# Substitutions in a nanobody against a DUF4440 protein

The target was a DUF4440 domain-containing protein from Gammaproteobacteria.

Target sequence: MHSYNTRQNPDVVTRLLHPSFREVGRSGNRFDYEETLASLKGEANSAGLIHSQDYECIELEPYTQLLLYKSAWVDESCVISTFTQCSSIWVFTGQSWQMQYHQGTPCASFEFVSAVVG

Starting nanobody, numbered sequentially along the chain: EVQLLESGGGLVQPGGSLRLSCAASGRFLLGILMAWFRQAPGKERELVSEINGPGFKNYADSVKGRFTISRDNSKNTLYLQMNSLKPEDTAVYYCNAVNWGSDPGDNYWGQGTLVTVSS

Modelled complex:
Amino acid sequence: MHSYNTRQNPDVVTRLLHPSFREVGRSGNRFDYEETLASLKGEANSAGLIHSQDYECIELEPYTQLLLYKSAWVDESCVISTFTQCSSIWVFTGQSWQMQYHQGTPCASFEFVSAVVG
Amino acid sequence: EVQLLESGGGLVQPGGSLRLSCAASGRFLLGILMAWFRQAPGKERELVSEINGPGFKNYADSVKGRFTISRDNSKNTLYLQMNSLKPEDTAVYYCNAVNWGSDPGDNYWGQGTLVTVSS
Repeated sequence: MHSYNTRQNPDVVTRLLHPSFREVGRSGNRFDYEETLASLKGEANSAGLIHSQDYECIELEPYTQLLLYKSAWVDESCVISTFTQCSSIWVFTGQSWQMQYHQGTPCASFEFVSAVVG
Repeated sequence: EVQLLESGGGLVQPGGSLRLSCAASGRFLLGILMAWFRQAPGKERELVSEINGPGFKNYADSVKGRFTISRDNSKNTLYLQMNSLKPEDTAVYYCNAVNWGSDPGDNYWGQGTLVTVSS
């Protein structure tokens, strides 16, 4: 099977997130690294995907980047929902770049940029 | 159903080159963290290379200087250029995409493409 046991992947958290990670979700609730890790461990795979587009990266300092993008949820019936303006702060730890902050803000729908692959 | 679709694997002699591609089947998929993993027979799956949202790249020590990860934003396609291939590089190579949107991020895997390096 090409899917890695379908559990939410703790390796993703350690690859992606800075240990001091903080997030404010669409609900306005705040989460830290440990809460995020626990949430991912308890989550089953869903029958849809997260789409993202319109990446813009702004250098704040040589070792600190602000990444902006849009995201939405696409279910298996191709219904699109959960439109979000996303921001994240990435920092260089001396060995790798990790996300230290993420915020998702509900937004109006936007048109997907897509390409058909035959 | 949407899957990451790898292509470009095959049989190659030691010292040869291959370029792997990864694209979403029938839909556009952009990942905030994209990666190539590989799994040789009887071994655990291992990270080969990754490229993140800001565009920074990381490589496993065993492939540094030989492999180059890249993405083409206009095609939303991830690539792995593999040069100076060795028998030890024989494995199934998997594309991985991580997105982070409203809440906990999603993790997507391709089905894999076989790379065989032998005389």

All structures and outcomes here were computed rather than measured, and real binding may differ.

1. The starting design served as the first reference, and the first candidate added G26V, W100I and G105E. Gly26 had no steady contact, and Gly105 grazed target Leu40 and Ile50. Trp100, in CDR3, lay among target Leu16, Leu17, Phe21, Thr36, Met99 and His102 and hydrogen-bonded to Glu23 and Tyr69. Predicted affinity fell sharply. No reliable complex emerged; isoleucine may have been too small for the tryptophan's pocket, although its effect was not isolated.

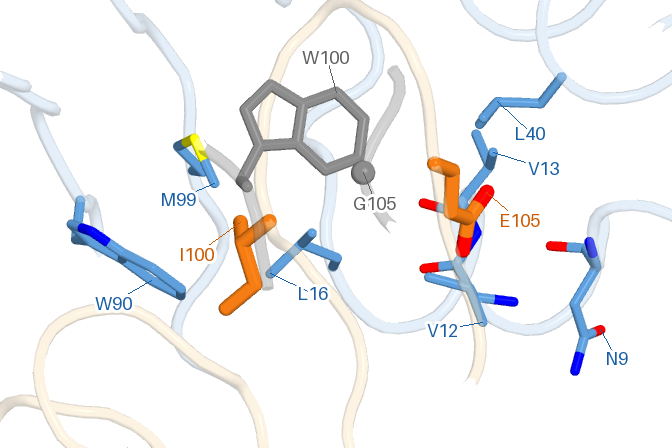
W100I and G105E are overlaid on the reference pose near target Val12, Leu16, Leu40 and Met99, with old side chains gray, new ones orange and target residues blue. Only one of the repeated predictions is pictured each time, with dashes for its possible hydrogen bonds; the discussion ignores those that don't recur across predictions.

2. The next candidate combined I32M, P54S and D106W. Ile32 in CDR1 had rested against target Tyr69 and Trp90, Pro54 in CDR2 against target Cys57 and Trp90, and Asp106 in CDR3 against target Ile50. The set was predicted to weaken binding greatly. The nanobody could not be placed with confidence, perhaps because neighbors of target Trp90 had changed shape together.

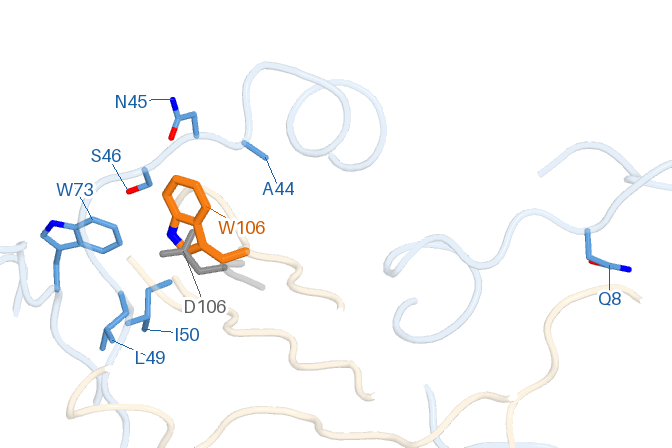
D106W is shown with target Leu49, Ile50 and Trp73.

3. F28S and L30N made CDR1 more polar, while W100F put a smaller aromatic ring in place of the pocket-filling tryptophan. Phe28 had lacked a steady partner, and Leu30 had only brushed target Ser52 and Tyr55. This combination was computed to be highly unfavorable. With no dependable pose, the cause could not be assigned, though a poorer pocket fit was plausible.

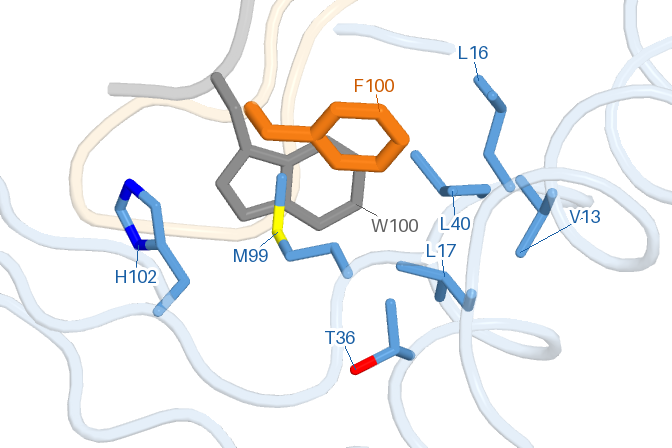
W100F is shown among target Leu16, Leu17, Thr36, Met99 and His102.

4. R27F, N99D and S102T came together. Arg27 had touched target Val74, Ser102 had touched target Arg26, and Asn99 had hydrogen-bonded to target Ser52 and the Ile50 backbone. The substitutions were predicted to be very harmful, and the binding geometry became uncertain. One possible reason was that aspartate cannot donate a side-chain hydrogen bond as asparagine can.

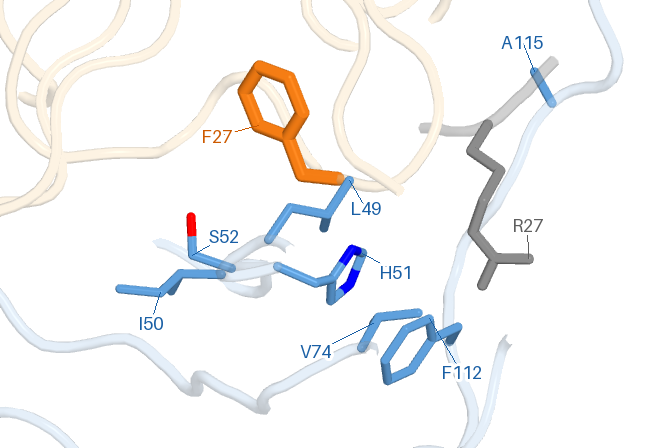
R27F is overlaid on the reference pose near target Leu49, His51 and Val74.

5. F28I and L33P both altered CDR1, where Phe28 had no lasting contact and Leu33 leaned on Arg15 and Leu16 of a target helix. A steep fall in predicted affinity followed. No convincing complex was found. Proline restricts the backbone and lacks an amide hydrogen, so it may have distorted the end of the loop.

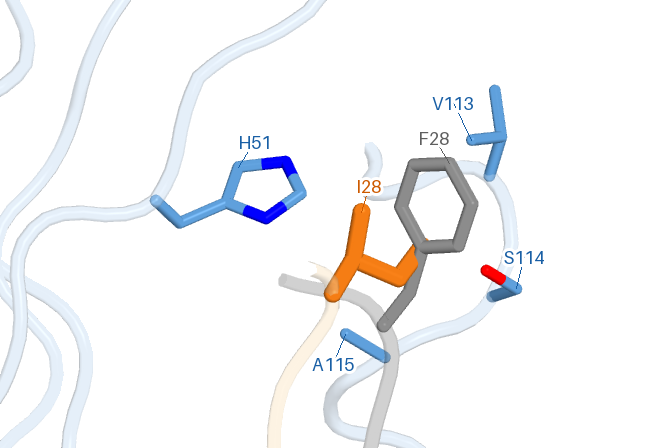
F28I is shown beside target His51, Ser114 and Ala115.

6. G101K and D103N changed CDR3. Gly101 had sat just within reach of target Glu23, Ile50, Tyr69 and their neighbors, whereas Asp103 had no regular partner. The pair was predicted to diminish binding. Lys101 formed a salt bridge with target Glu23, and Asn103 bonded to the target's Ser46 backbone. However, the nanobody shifted, breaking the hydrogen bonds from Trp100 to target Glu23 and from Asn99 to target Ser52. The new interactions apparently did not repay those displaced.

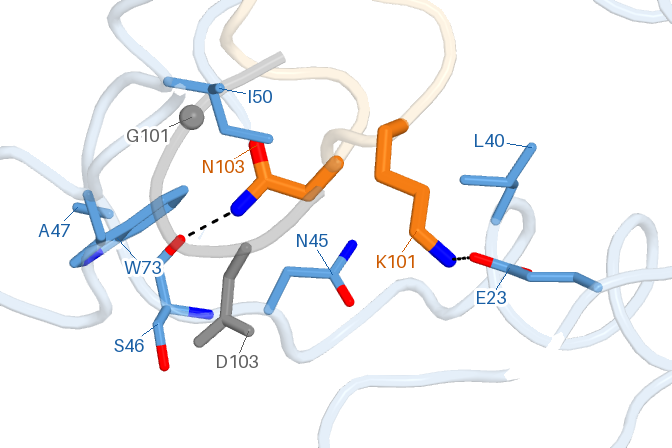
D103N and G101K are shown near target Glu23, Ser46 and Ile50, with the old binder laid onto the new pose.

7. L30N and P104Y were made together, again on the starting design. Leu30 had skimmed target Ser52 and Tyr55, and Pro104 had rested on target Leu40. Predicted affinity rose, and this candidate became the reference. In a shifted pose, Asn30 lay against target Tyr55 and made backbone hydrogen bonds to Ser52 and Tyr55, while Tyr104 covered target Ile50. Ser102 also gained a bond to the target's Arg26 backbone. Better anchoring of CDR1, the added aromatic surface, or both could have been responsible.

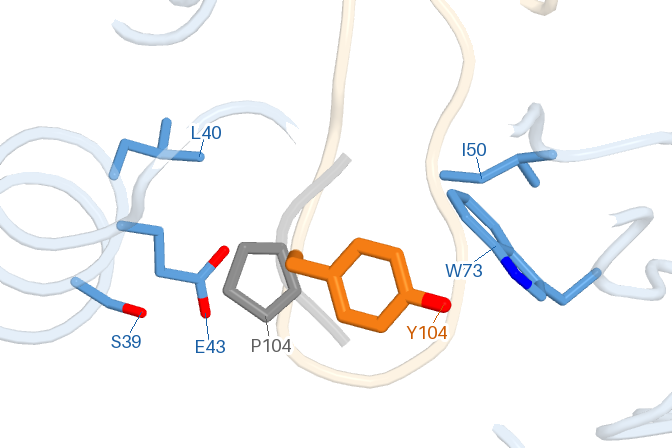
P104Y is shown with target Leu40, Ile50 and Trp73.

8. P54G and F56Y in CDR2 accompanied W100F. Pro54 had contacted target Cys57, Gln65 and Trp90, Phe56 had contacted target Gln65 and Trp97, and Trp100 had occupied its pocket. The result was computed to be unfavorable. Tyr56 added a hydrogen bond to target Gln65, but Gly54 hardly reached the surface. Phe100 stayed in the pocket without the bonds to target Glu23 and Tyr69. Losing those bonds or the proline's packing probably outweighed any gain.

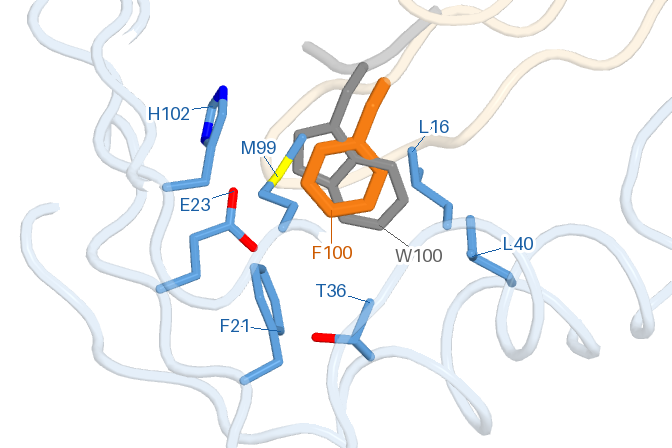
W100F is shown with target Leu16, Phe21, Glu23 and His102.

9. G31A enlarged a glycine at the edge of target Tyr55, and N99L replaced the asparagine that bonded to target Ile50 and Ser52. Together they were predicted to weaken binding. Ala31 gained nothing, while Leu99 kept contact with target Ile50 but lost the hydrogen bonds. Neighboring Trp100 also lost its hold on target Phe21 and Glu23, suggesting that the asparagine helped to position CDR3.

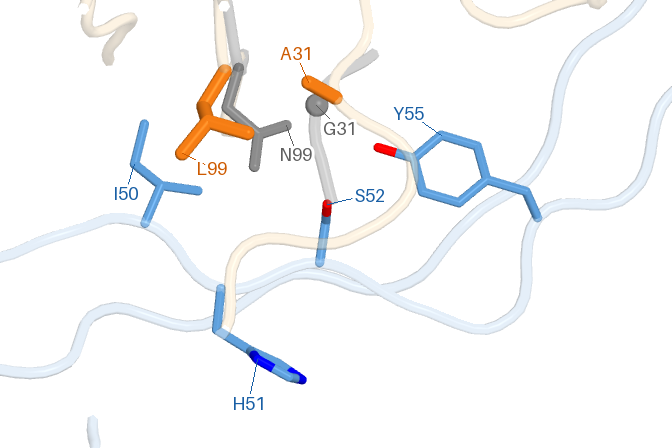
N99L and G31A are shown with target Ile50, Ser52 and Tyr55.

10. This candidate carried G31L, I32L and W100S. Gly31 had grazed target Tyr55, Ile32 had fitted against target Leu67, Tyr69 and Trp90, and Trp100 had supplied packing and hydrogen bonds in the pocket. Predicted affinity fell a long way. The model found no trustworthy arrangement. Serine would leave most of the pocket empty, a likely explanation, although the CDR1 changes may have contributed.

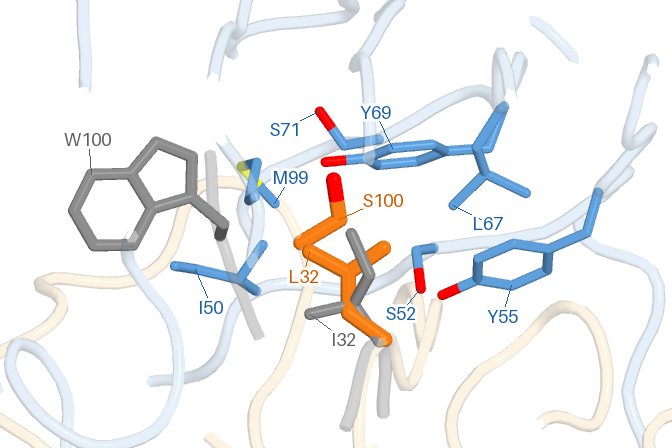
W100S and I32L are overlaid on the reference pose near target Tyr55, Leu67, Tyr69 and Met99.

11. F28T was paired with G105V. In this reference Phe28 lay on target His51 and Gln53, and Gly105 lightly touched target Leu40 and Ile50. The pair was predicted to be harmful. Thr28 met target Ala115 and Val105 met target Tyr4, but the pose moved, and Asn30 lost its packing on target Tyr55 and its backbone bond to Ser52. Removing the aromatic ring may have unsettled CDR1.

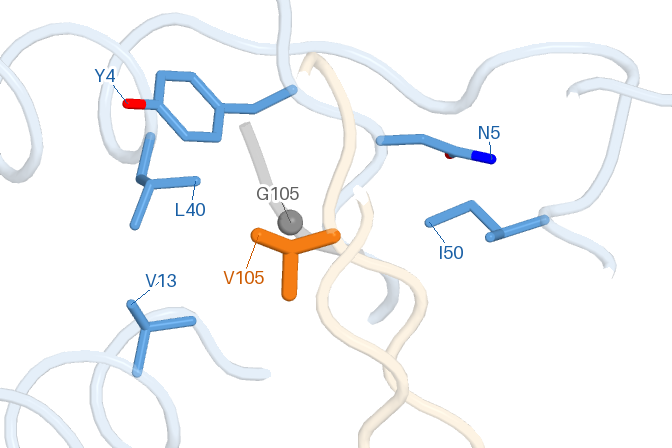
G105V is shown with target Tyr4, Leu40 and Ile50.

12. G53A joined two substitutions seen before, F56Y and G105V. Gly53 had scarcely reached target Leu67, Phe56 had lain on target Gln65 and Trp97, and Gly105 had brushed target Leu40 and Ile50. This set was predicted to strengthen binding and was carried into the new reference. Ala53 now pressed on target Tyr55, Tyr56 on target Cys57 and Gln65, and Val105 on target Leu40. Binder Glu50 and Asn52 gained hydrogen bonds to the target's Trp97 backbone and Gln65, respectively. Small nonpolar groups may have filled gaps left by the glycines. The earlier setbacks with F56Y and G105V therefore probably depended on the accompanying substitutions.

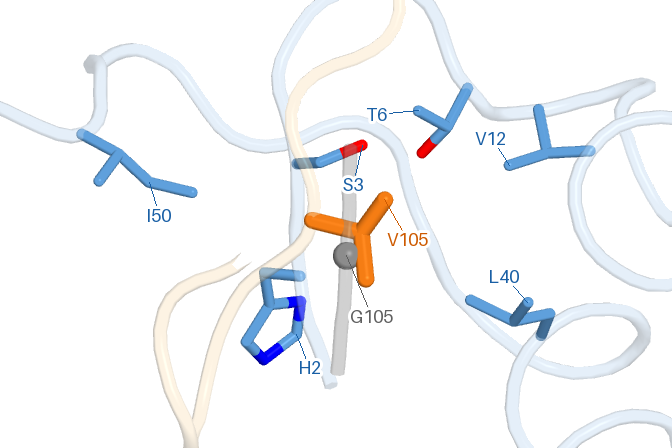
G105V is shown with target Val12, Leu40 and Ile50.

13. I32L and G101Y followed. Ile32 had nestled among target Tyr55, Leu67, Tyr69 and Trp90, and Gly101 had made glancing contact with target Ile50 and Ser71. The candidate was computed to be strongly unfavorable. Leu32 no longer reached target Leu67. Tyr101 touched target Ile50 and Thr82, but the nanobody moved and Asn99 lost its bonds to target Ser52 and Tyr55. As with lysine, a large side chain at position 101 seemed to displace the loop.

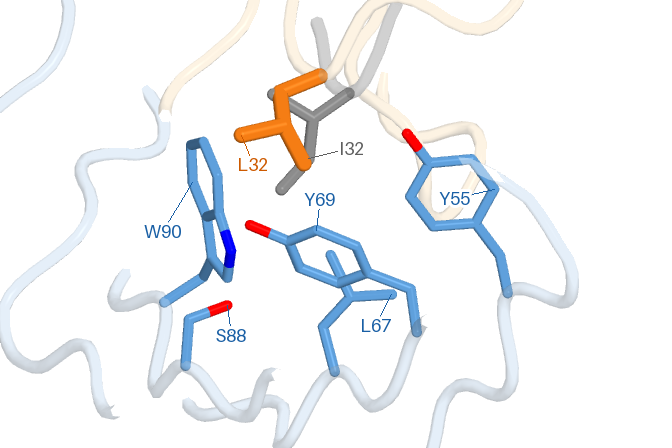
I32L is shown among target Tyr55, Leu67, Tyr69 and Trp90.

14. P54Q removed a proline that contacted target Cys57 and Leu67, while N107P introduced one where asparagine had touched target Val12. These changes were predicted to diminish binding severely. There was no reliable pose whose contacts could explain this, but either substitution could have changed the shape of its loop.

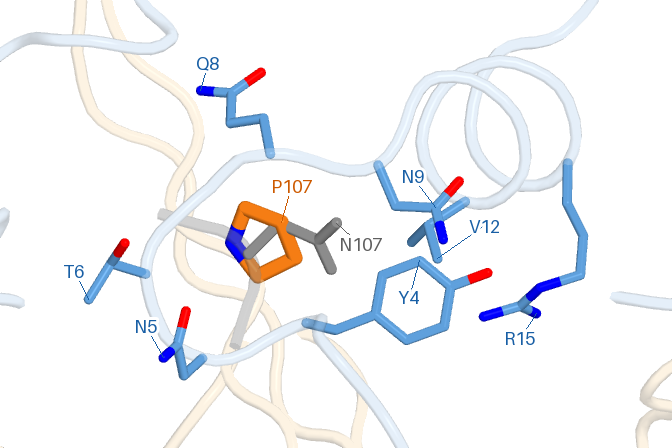
N107P is shown near target Asn9, Val12 and Arg15.

15. A53W, D106Y and N107F each introduced an aromatic side chain. Ala53 had touched target Tyr55, and Asn107 target Val12. Asp106 had lain along target Leu49 and Ile50, bonding to the latter's backbone. Predicted affinity fell. Every ring found partners: Trp53 added target Leu67, Tyr106 reached target Asn45, Ser46 and Trp73, and Phe107 added target Val13. Yet the pose shifted, and binder Glu50 and Asn52 lost their bonds to target Trp97 and Gln65. The extra bulk may have spoiled the fit elsewhere.

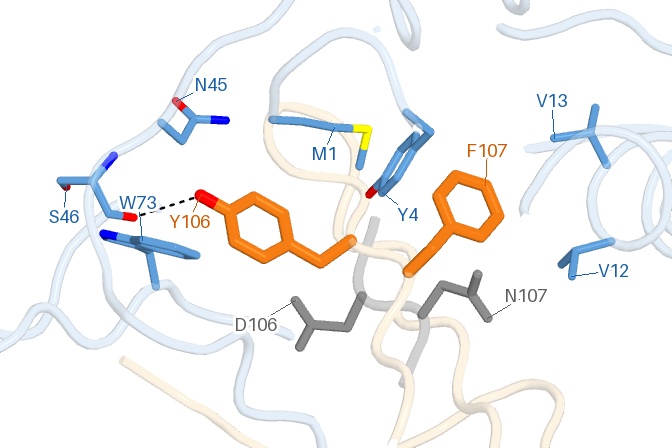
D106Y and N107F are shown with target Val12, Val13, Asn45, Ser46 and Trp73.

16. I32V and D106S both shortened side chains, one in the cluster around target Leu67 and Trp90, the other beside target Leu49 and Ile50. The candidate was predicted to weaken binding. Val32 kept target Tyr55 and Tyr69 but lost Leu67 and Trp90. Ser106 preserved the bond to the target's Ile50 backbone but lost Leu49. Both were probably too short to span their sites.

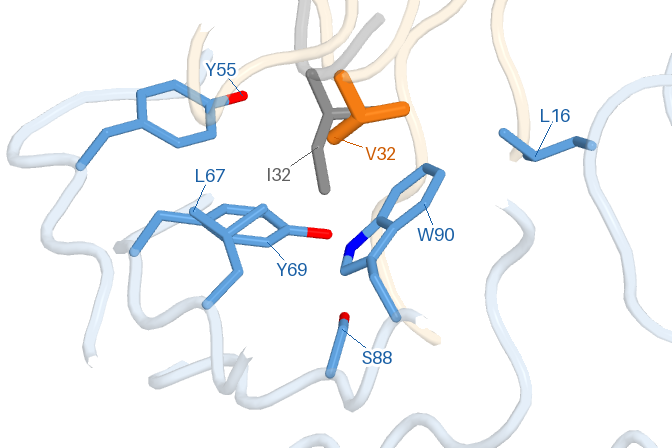
I32V is shown with target Tyr55, Leu67, Tyr69 and Trp90.

17. N52L replaced the CDR2 asparagine that bonded to target Gln65, and D106Q put a longer, neutral side chain beside target Leu49 and Ile50. The pair was predicted to boost binding, and both were kept in the reference. Leu52 settled against target Trp90 and Trp97. Gln106 retained the aspartate's contacts and added a hydrogen bond to the target's Gly48 backbone, while binder Ile32 gained a backbone bond to target Tyr55. Covering the tryptophans and reaching farther along the backbone apparently outweighed the losses, which included the bonds from Asn99 to target Ser52 and Tyr55.

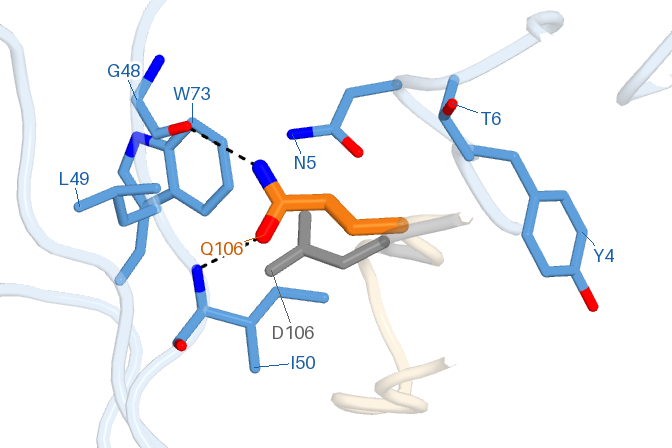
D106Q is shown beside target Gly48, Leu49 and Ile50.

18. G31K and S102R added positive charges. Gly31 had bordered target Tyr55, and Ser102 had touched target Arg26 while hydrogen-bonding to His2 and His102. The outcome was computed to be unfavorable. Lys31 found no new partner. Arg102 formed a salt bridge with target Glu23 and bonded to Thr36 and Ser39, but the pose moved. Trp100 regained target Phe21 and Glu23 yet lost its backbone bond to Tyr69, and Leu33 left target Leu16. Once more, a salt bridge to target Glu23 seemed not to compensate for rearrangement.

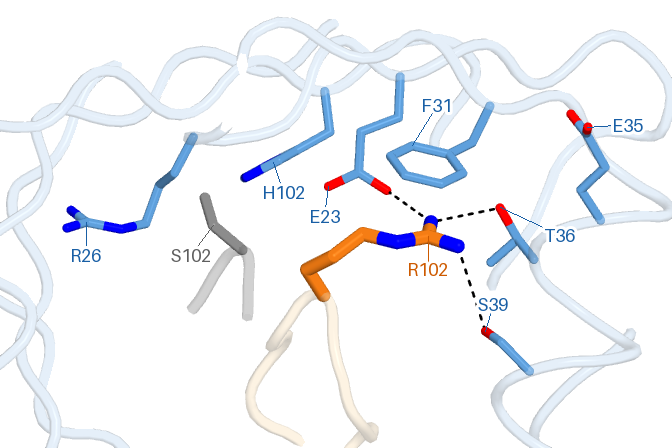
S102R is shown with target Glu23, Arg26, Thr36 and Ser39.

The best design was candidate 17, whose predicted affinity was far above that of the starting nanobody. It carried L30N, N52L, G53A, F56Y, P104Y, G105V and D106Q.

Final sequence: EVQLLESGGGLVQPGGSLRLSCAASGRFLNGILMAWFRQAPGKERELVSEILAPGYKNYADSVKGRFTISRDNSKNTLYLQMNSLKPEDTAVYYCNAVNWGSDYVQNYWGQGTLVTVSS

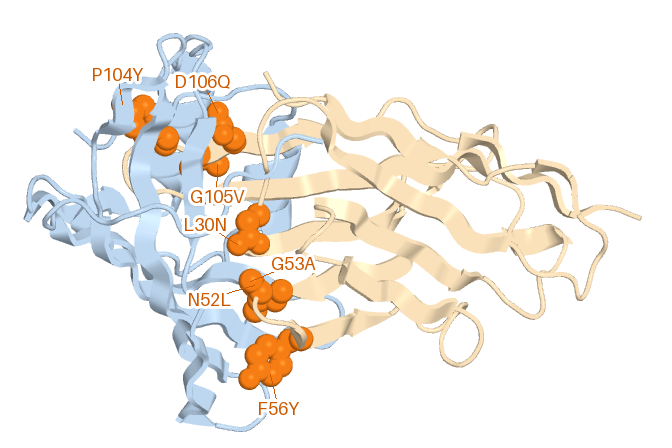
The whole final complex is shown with the target pale blue, the binder pale orange and the side chains that differ from the start as orange spheres.

Because substitutions were always made in groups, the preferences at single positions remain inferences. In CDR3, the predictions favored Trp100 in the largely nonpolar pocket lined by target Leu16, Leu17, Thr36, Met99 and His102, flanked by compact Asn99, Gly101 and Ser102. They also favored aromatic Tyr104 over target Ile50 and Trp73, small nonpolar Val105, and a neutral amide at position 106 to bond with the target backbone at Gly48 and Ile50.

In the other loops, the predictions favored Asn30 bonding to target Ser52 and Tyr55, and the particular shape of Ile32 against target Tyr55, Leu67, Tyr69 and Trp90. CDR2 did best with hydrophobic Leu52 on target Trp90 and Trp97, small Ala53 on target Tyr55, rigid Pro54 on target Cys57, and Tyr56 offering both a ring and a hydrogen bond to target Gln65.

The predictions disfavored candidates that shrank binder Trp100, replaced Phe28, Ile32, Pro54 or Asn99, enlarged Gly31, Gly101 or Ser102, or placed proline at position 33 or 107. New salt bridges and large rings were no guarantee of higher predicted affinity when the nanobody had to give up established contacts to accommodate them.